The target is a LexA repressor DNA-binding domain-containing protein from Bacteria candidate phyla.

Target sequence: MKQQTNKNNYWNEPIMKDGLLVEISPVDWQTLTALAAYINEQGKCSPSLEDLCAVLGLADIASVSKRLSKLEKKTFEGLPVVTINRSKKLNNKGVWVYSNNKYQLHPAILTIFSLSLARKSHQTSRGD

Starting nanobody sequence: EVQLQESGGGLVQAGGSLRLSCAASGSISSNSIMGWYRQAPGKQREVVAVILSDGTAIYVDSVKGRFTISRDNAKNTVYLQMNSLKPEDTAVYYCNVKHLGEGGYEEWGKGTLVTVSS

Predicted complex (target, then binder):
């Protein structure tokens, strides 16, 4: 590789140079930002659909589910913008119910939110 | 301040395997993303696979099921096991590290050539 520097000082480069805002719609961005409010330093989170509904100001869980379904079909630079793992568990009555979805944000999108995570991790470090 | 050294490239026949390694010579943050990118002649560099510090791997569709990325955090080394190689995998493969917790900078290796003959 000869990118002329082995170091890139702009951690927001997906927006500035790589066209992320061209690829991701305003509604998708709103949804990604809502997820980003819950992520850990690895870009993983598991908010409930009700949590997302409240944060996004949507009327019902079906609206959130529709946004998530559209979002997970989007890619950026060949990788999905979010990976969603849906699972069920057996409740205490023997009935299958849905667990909270587990989300993994795209590395480039994690880069955008990493400044907030870096400050939080630096100030409250647990040996990371 | 960090230098990346790739190894393991070479010439292989279609259907064959290669294992790429990339060692970092310095300290890497605990929230780093390591990855492999490739650039074929006349094309833009593209992502192949990335791996988070917790071992989560994310692949481009064209290599899913054939390539496996792994990392050894103690050695600051990332690996790419490439199986079932195809001529379209021919490219210079670059190692990359993104440092998320230290001002958001990245490092690139110099690349290693992989040639897959039919």
């Amino acid at each position: 590789m000869k990118q002329q520097t082995n170091k890139n000082n702009y951690w927001n480069e997906p927006i500035m140079k790589d066209g992320l805002l061209v690829e991701i719609s305003p509604v998708d961005w709103q949804t990604l930002t809502a997820l980003a409010a819950y992520i850990n330093e690895q870009g993983k989170c598991s908010p409930s659909l009700e949590d997302l509904c409240a944060v996004l100001g949507l009327a019902d869980i079906a609206s959130v589910s529709k946004r998530l379904s559209k979002l997970e079909k989007k890619t950026f630079e060949g990788l999905p913008v979010v990976t969603i793992n849906r699972s069920k568990k057996l409740n205490n009555k023997g009935v299958w119910v849905y667990s909270n979805n587990k989300y993994q944000l795209h590395p480039a999108i994690l880069t955008i939110f990493s400044l907030s995570l870096a400050r939080k991790s630096h100030q409250t470090s647990r040996g990371d | 301040e960090v230098q990346l050294q790739e190894s393991g490239g070479g010439l292989v026949q279609a259907g064959g395997s290669l294992r790429l390694s990339c060692a970092a010579s310095g300290s890497i943050s605990s929230n780093s993303i390591m990855g492999w990118y490739r650039q074929a002649p006349g094309k833009q560099r593209e992502v192949v696979a990335v791996i988070l510090s917790d071992g989560t791997a994310i692949y481009v569709d064209s290599v899913k099921g054939r390539f496996t990325i792994s990392r050894d955090n103690a050695k600051n080394t990332v690996y790419l096991q490439m199986n079932s190689l195809k001529p379209e995998d021919t490219a210079v493969y670059y190692c990359n590290v993104k440092h998320l917790g230290e001002g958001g900078y990245e490092e690139w290796g110099k690349g290693t050539l992989v040639t897959v003959s039919s």

All structures and changes in binding described here are computed predictions, not measurements.

What does G103->L, in the binder's CDR3, do to binding? Predicted affinity is about the same. The glycine has no lasting contact with the target, and the leucine only grazes target K7, so the added hydrophobic surface probably stays mostly exposed. The starting design remains the template, the best design so far, on which each mutant is built and against which it is judged.

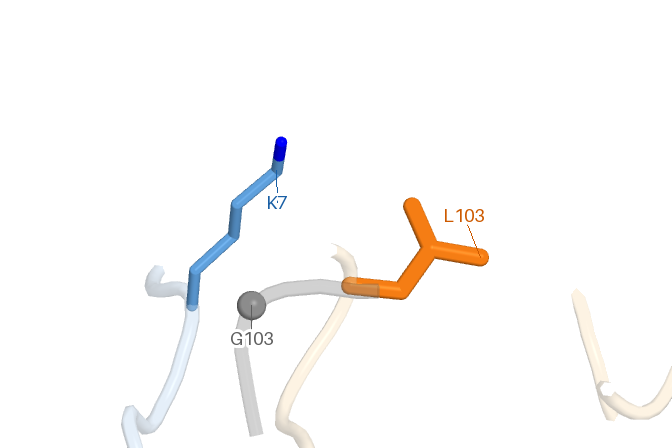
G103->L near target K7, with the old binder laid onto the new pose; the old side chain is gray, the new one orange and target residues blue. Each close-up shows one of several predicted models, with close polar atoms joined by dashes; only those that persist from model to model count as bonds in the text.

How does L52->Y in CDR2 fare? This mutant is predicted to bind more tightly. The leucine rests against target Q42, whereas the tyrosine lies against target Q104, P107 and L110 and hydrogen-bonds to the backbone of L105. Binder V50 also replaces I58 in contacting target P107. Tyrosine seems to suit this site because its ring can cover nonpolar surface while its hydroxyl can pair with an exposed backbone group. The mutant becomes the template.

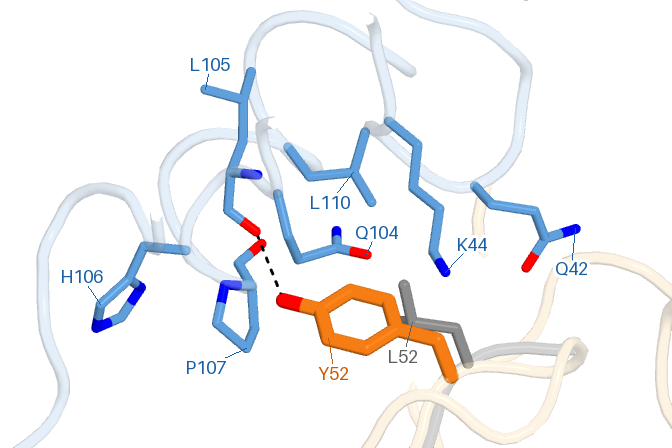
L52->Y among target Q42, Q104, L105, P107 and L110.

What happens with Y59->G, further along CDR2? Predicted binding hardly changes. Tyrosine and glycine both merely skim target L79, which suggests that the ring contributes little to the interface. Binder S53 loses a backbone hydrogen bond to target Q42, and binder I58 comes away from target L79, at no evident cost. The template keeps Y59.

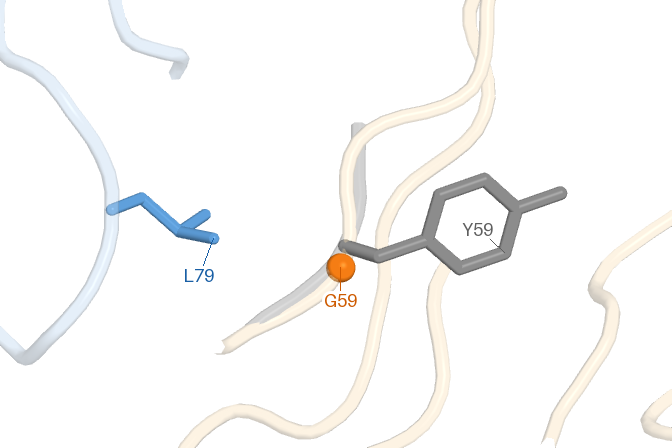
Y59->G beside target L79.

What is the effect of I33->D in CDR1? It is predicted to destabilize the complex greatly. The isoleucine sits against target P107, and with aspartate there the binder can no longer be placed reliably. A likely reason is that a carboxylate must shed water to approach the proline ring, which offers no charge or hydrogen-bond donor in return. I33 stays.

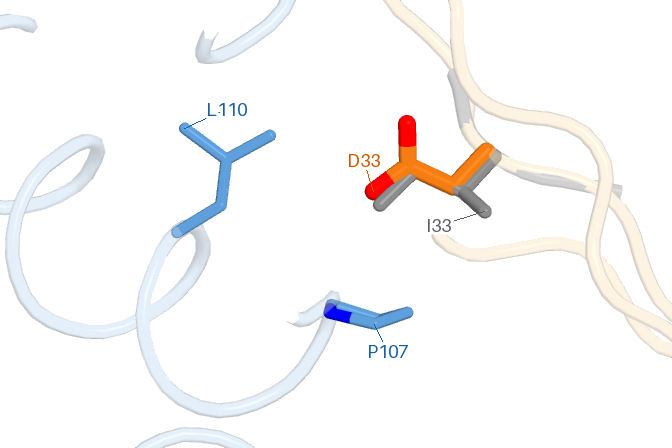
I33->D, laid onto the earlier design's pose, with target P107 and L110.

How does I58->L + G103->L, spanning CDR2 and CDR3, compare with the template? Predicted affinity is higher. Binder I58 leans on target L79, while L58 only brushes target L79 and T83. Position 103 has no stable partner before or after, and binder S53 loses its backbone hydrogen bond to target Q42, so the contacts do not explain the gain. G103->L alone is neutral on the starting design, which points tentatively to I58->L. Both mutations enter the template.

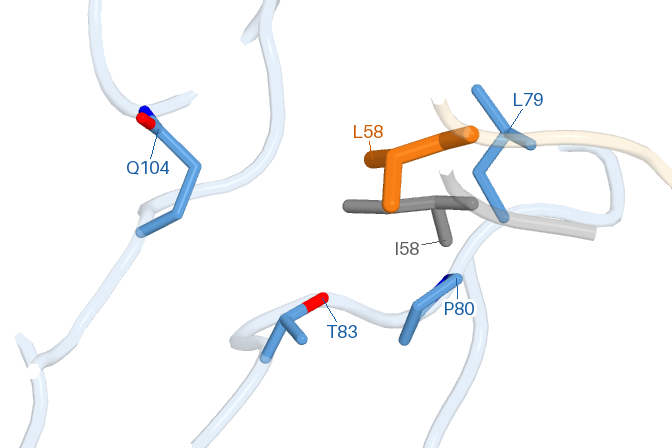
I58->L with target L79, P80, T83 and Q104.

What follows from L58->A + L100->N, again in CDR2 and CDR3? The pair is expected to hurt badly. In the template, L58 lightly touches target L79 and T83, and L100 lies against L110 and T111 on a target helix. The mutant yields no trustworthy arrangement of the complex. Putting a polar amide where leucine covers the helix is a plausible cause, although the shortening at position 58 may share the blame. Neither mutation is kept.

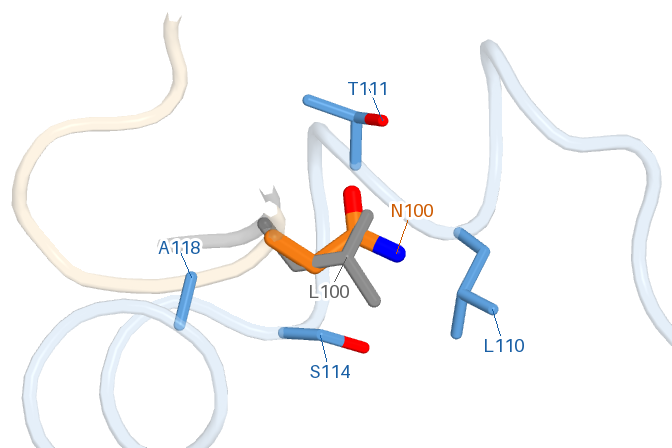
L100->N, laid onto the earlier design's pose, with target L110, T111, S114 and A118.

Does S27->Q + Y52->A, in CDR1 and CDR2, change binding? Predicted binding is far weaker. Binder S27 has no regular partner to lose, but alanine at 52 can reproduce neither the ring's contacts with target Q104, P107 and L110 nor a side-chain hydrogen bond. How the mutant docks is uncertain. Loss of the tyrosine is the likelier cause, though the mutations are not tested separately, and the template stands.

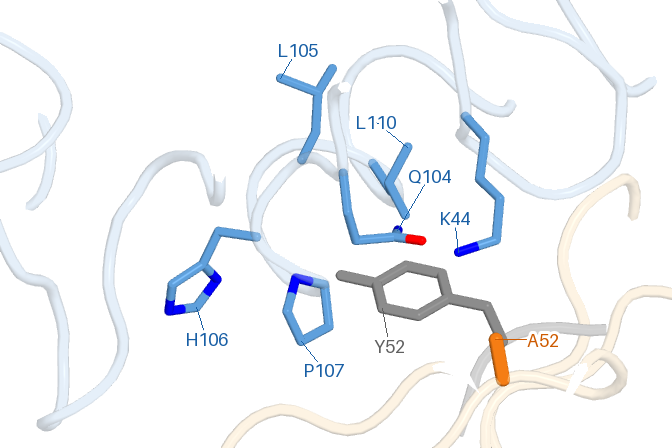
Y52->A with target Q104, L105, P107 and L110.

What about S30->G + I33->E, both in CDR1? Predicted affinity is much lower. Binder S30 makes no consistent contact in the template, whereas I33 covers target P107, and the mutant has no dependable binding mode. The result echoes I33->D and suggests that a longer acidic side chain is no more welcome against the proline, though the glycine could also loosen the loop. Both mutations are dropped.

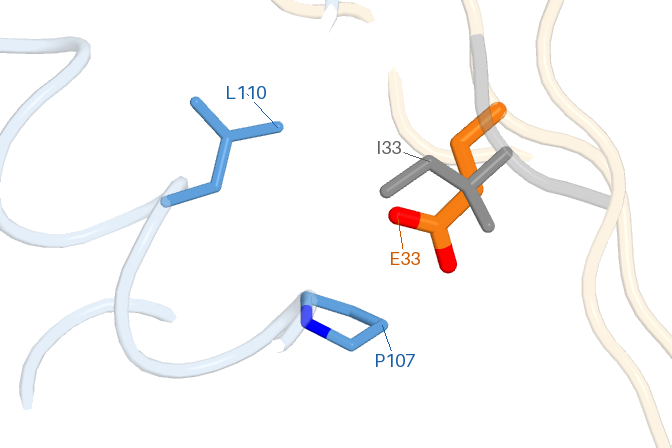
I33->E near target P107 and L110.

What comes of Y52->N + G104->R, in CDR2 and CDR3? The mutant is predicted to bind far more weakly. Binder G104 only skims target Y10, W11 and T111, while the arginine lies along target W11, S114 and L115 and hydrogen-bonds to S114 and the backbone of T111. The asparagine hydrogen-bonds to target Q104 and the backbone of Q42, and the binder moves, bringing its T56 against target Q104.

These new contacts come with the loss of the tyrosine's hold on target P107, L110 and the L105 backbone. That loss may outweigh them, or burying arginine may carry its own cost. Added hydrogen bonds need not raise predicted affinity, since they replace bonds to water. The template is unchanged.

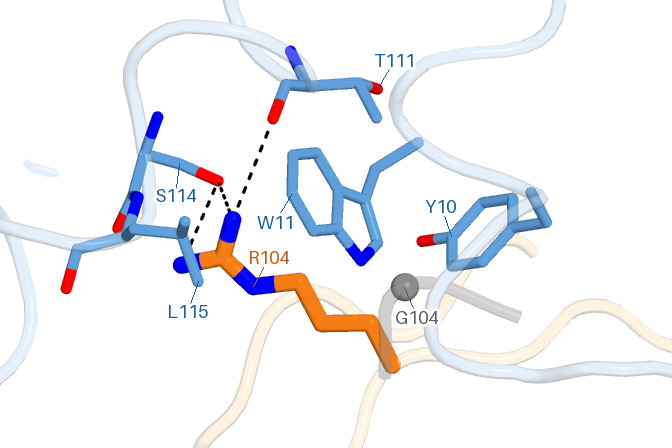
G104->R with target Y10, W11, T111, S114 and L115, the old binder laid onto the new pose.

How does the complex respond to Y59->F + E106->S, in CDR2 and CDR3? Its predicted stability is essentially unchanged. Binder Y59 grazes target G78 and L79, and phenylalanine still grazes L79. Binder E106 rests on target Y10 but lies near the like charge of target E13, whereas serine just reaches target Q4. Relief of that repulsion may offset the lost packing. The mutant is not adopted.

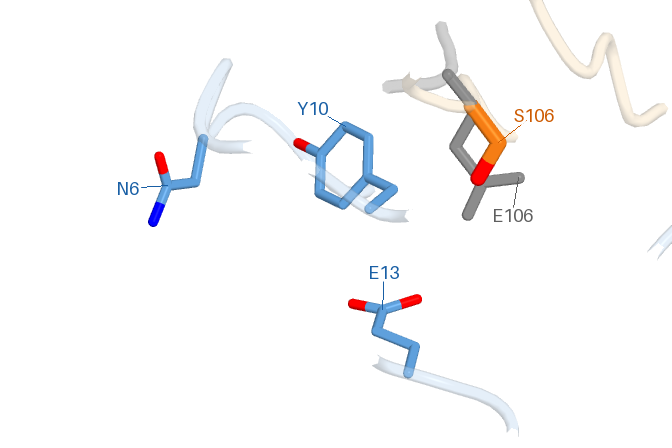
E106->S with target N6, Y10 and E13.

What does Y52->L + L103->G, which restores two starting residues, do? It is expected to hurt. Position 103 stays clear of the target either way. Leucine at 52 trades the tyrosine's packing and backbone hydrogen bond for glancing contacts with target Q42, K44 and Q104, and the binder resettles with its L58 on target P107. Together with the earlier single mutations at these positions, this points to the missing tyrosine. The template retains Y52 and L103.

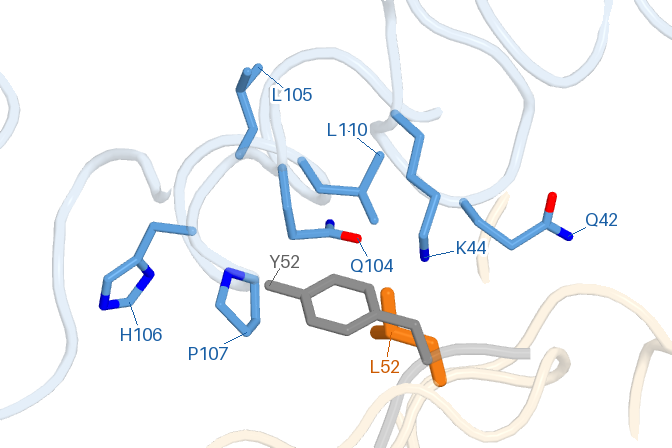
Y52->L with target Q42, K44, Q104, L105 and P107.

Where does N31->L + L58->Y, in CDR1 and CDR2, lead? Predicted binding is weaker. Both new side chains make fuller contact: binder L31 presses on target E41, which the asparagine only brushes, and Y58 settles against target T83 and Q104, where leucine skims L79 and T83. The binder also repositions, so that its T56 meets target K44 and its Y52 gains a hydrogen bond to target Q104 but leaves P107. The added bulk may be drawing Y52 off a more valuable nonpolar contact. Neither mutation is carried forward.

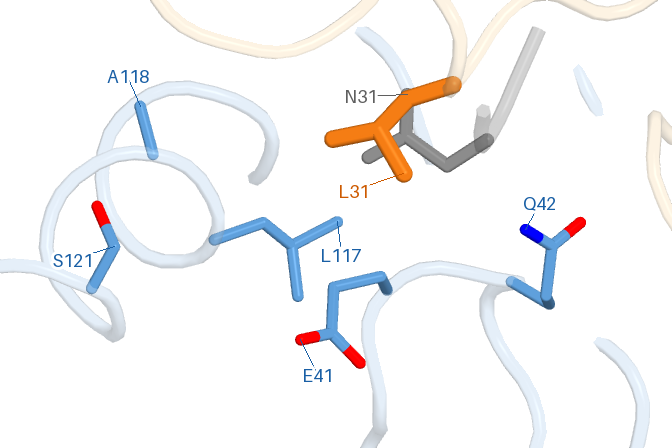
N31->L with target E41, Q42, L117, A118 and S121.

How does Y52->R + G101->E, in CDR2 and CDR3, turn out? It is predicted to destabilize the complex severely. The template's Y52 covers target Q104, P107 and L110, and its G101 passes close to target S114, L115 and A118. The mutant cannot be docked with confidence, so its contacts are unknown. Each mutation brings a charge to a partly nonpolar surface, and either could be responsible. Both are discarded.

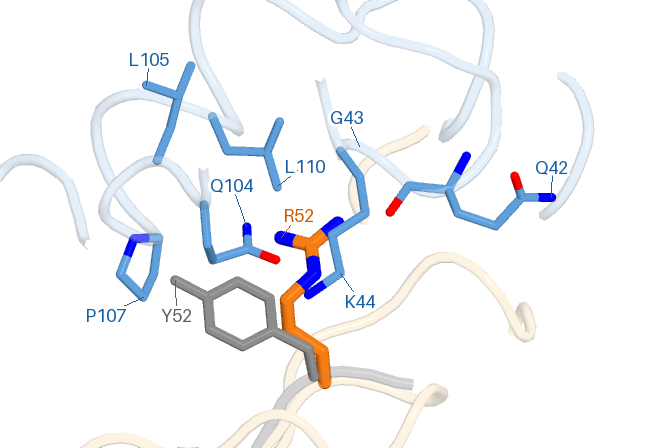
Y52->R, laid onto the earlier design's pose, with target K44, Q104, L105, P107 and L110.

What do the aromatic residues of N31->W + E102->Y, in CDR1 and CDR3, change? Predicted affinity stays roughly level. Tryptophan turns a faint contact with target E41 into a fuller one. Position 102 remains marginal, brushing target L115 and R119 as glutamate and L115 and A118 as tyrosine. Covering a charged residue such as target E41 appears to offer little, and the template stays as it is.

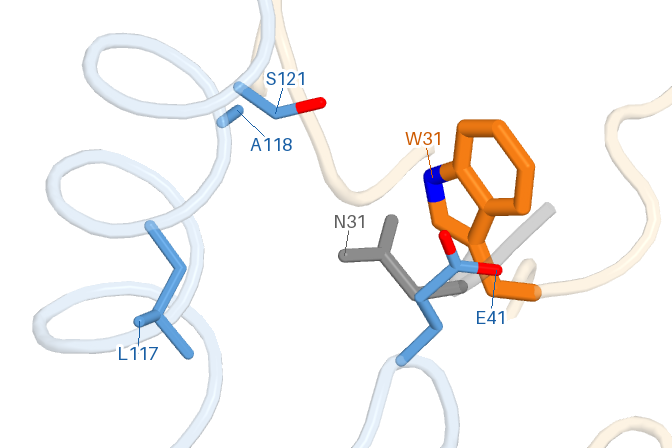
N31->W with target E41, L117, A118 and S121.

What results from Y52->L + Y105->L, in CDR2 and CDR3? This mutant is predicted to bind more weakly. Binder position 105 lies against target K7 with either side chain, but leucine at 52 gives up the tyrosine's contacts and only grazes target Q42 and Q104. As the binder shifts, its V50 leaves target L79 and P107, and its L58 moves onto P107. The resemblance to the previous Y52->L mutant again implicates position 52. The template keeps both tyrosines.

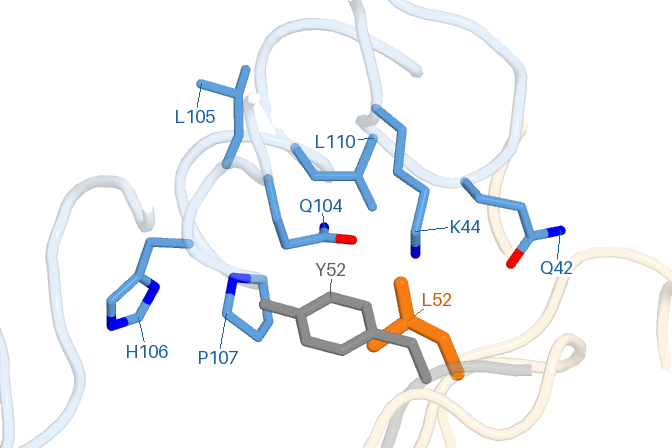
Y52->L among target Q42, Q104, L105, P107 and L110.

How does S30->R + D54->P, in CDR1 and CDR2, affect binding? Predicted affinity is far lower. Binder S30 has no persistent contact, while D54 forms a salt bridge with target K44, and no reliable complex emerges for the mutant. Proline removes the negative charge and restricts the backbone, which may distort the loop carrying binder Y52. A penalty from the arginine cannot be excluded. The pair is set aside.

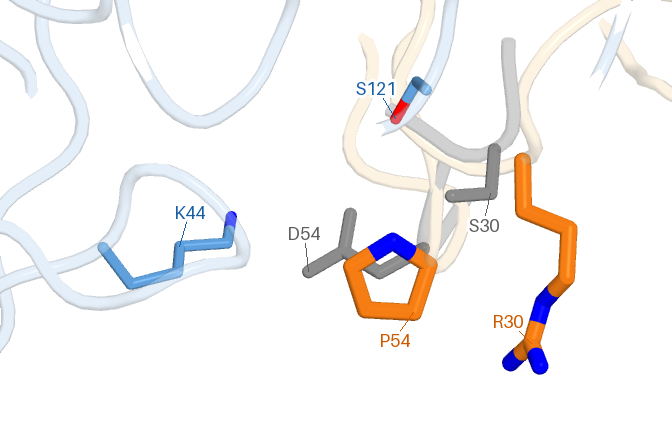
S30->R + D54->P, laid onto the earlier design's pose, with target K44 and S121.

What happens when CDR2 takes Y52->D + Y59->S? The combination is expected to hurt greatly. Binder Y59 only skims target G78 and L79, whereas Y52 is seated against target Q104, P107 and L110. The mutant's placement is too uncertain to assign contacts. Since position 59 tolerates glycine in an earlier template, the likelier cause is the short, charged aspartate replacing the ring at 52. Neither mutation is retained.

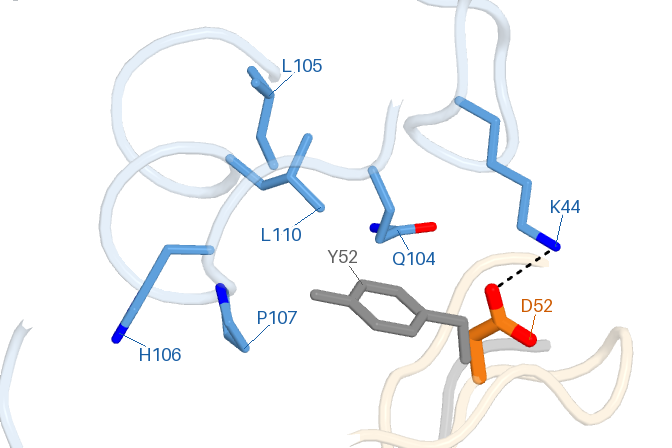
Y52->D with target K44, Q104, L105, P107 and L110.

What is the effect of K98->L + Y105->D, both in CDR3? The mutant is predicted to bind far more tightly. Binder K98 lies against target Y10 and P107, while the leucine nestles against target W11 and T111. Binder Y105 rests on target K7, while the aspartate only brushes target N12. In the altered docking, the binder's framework residue Y37 meets target Y10 and W11 and hydrogen-bonds to W11. Binder V50 leaves target P107, and binder E106 is no longer close to the like charge of target E13.

Replacing a charged lysine with leucine may let the target's aromatic loop settle against the binder, and removing the bulky tyrosine may give it room. Neither mutation is tested alone, so the credit belongs to the pair, and both join the template.

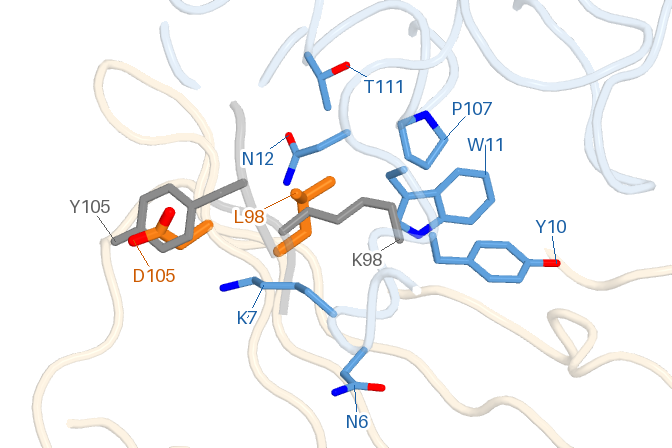
K98->L + Y105->D with target K7, Y10, W11, N12, P107 and T111.

This template is the best design overall. It carries L52->Y + I58->L + K98->L + G103->L + Y105->D, its predicted binding is far stronger than that of the starting nanobody, and its interface is modelled with confidence.

Final sequence: EVQLQESGGGLVQAGGSLRLSCAASGSISSNSIMGWYRQAPGKQREVVAVIYSDGTALYVDSVKGRFTISRDNAKNTVYLQMNSLKPEDTAVYYCNVLHLGELGDEEWGKGTLVTVSS

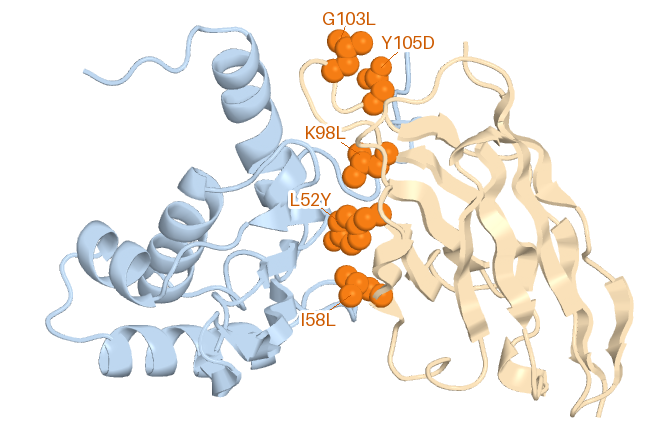
The whole final complex, with the target pale blue, the binder pale orange and the side chains that differ from the start as orange spheres.

Against this target, the predictions favor a binder that covers the helical surface around target P107, L110 and T111 with nonpolar side chains. The clearest preference is for tyrosine at binder position 52, which combines ring packing with a hydrogen bond to the backbone of target L105. Binder I33 on target P107 and binder L100 on target L110 extend this patch, and at its edge binder D54 supplies a negative charge for target K44. Leucine appears to be preferred at binder position 58, for reasons the contacts leave open.

The predictions also favor engaging the target loop that bears Y10 and W11. With L98 and D105 together in the binder, its Y37, V47, E106 and W108 gather around this loop, offering packing for the rings and hydrogen bonds for the backbone. Binder positions 59, 102 and 103 look tolerant, and extra bulk at 31 brings no evident gain. The changes to avoid are an acidic residue at binder position 33 and replacement of Y52. On the less certain evidence of paired mutations, the predictions also disfavor a polar residue at 100, proline at 54, and added bulk that draws binder Y52 away from target P107.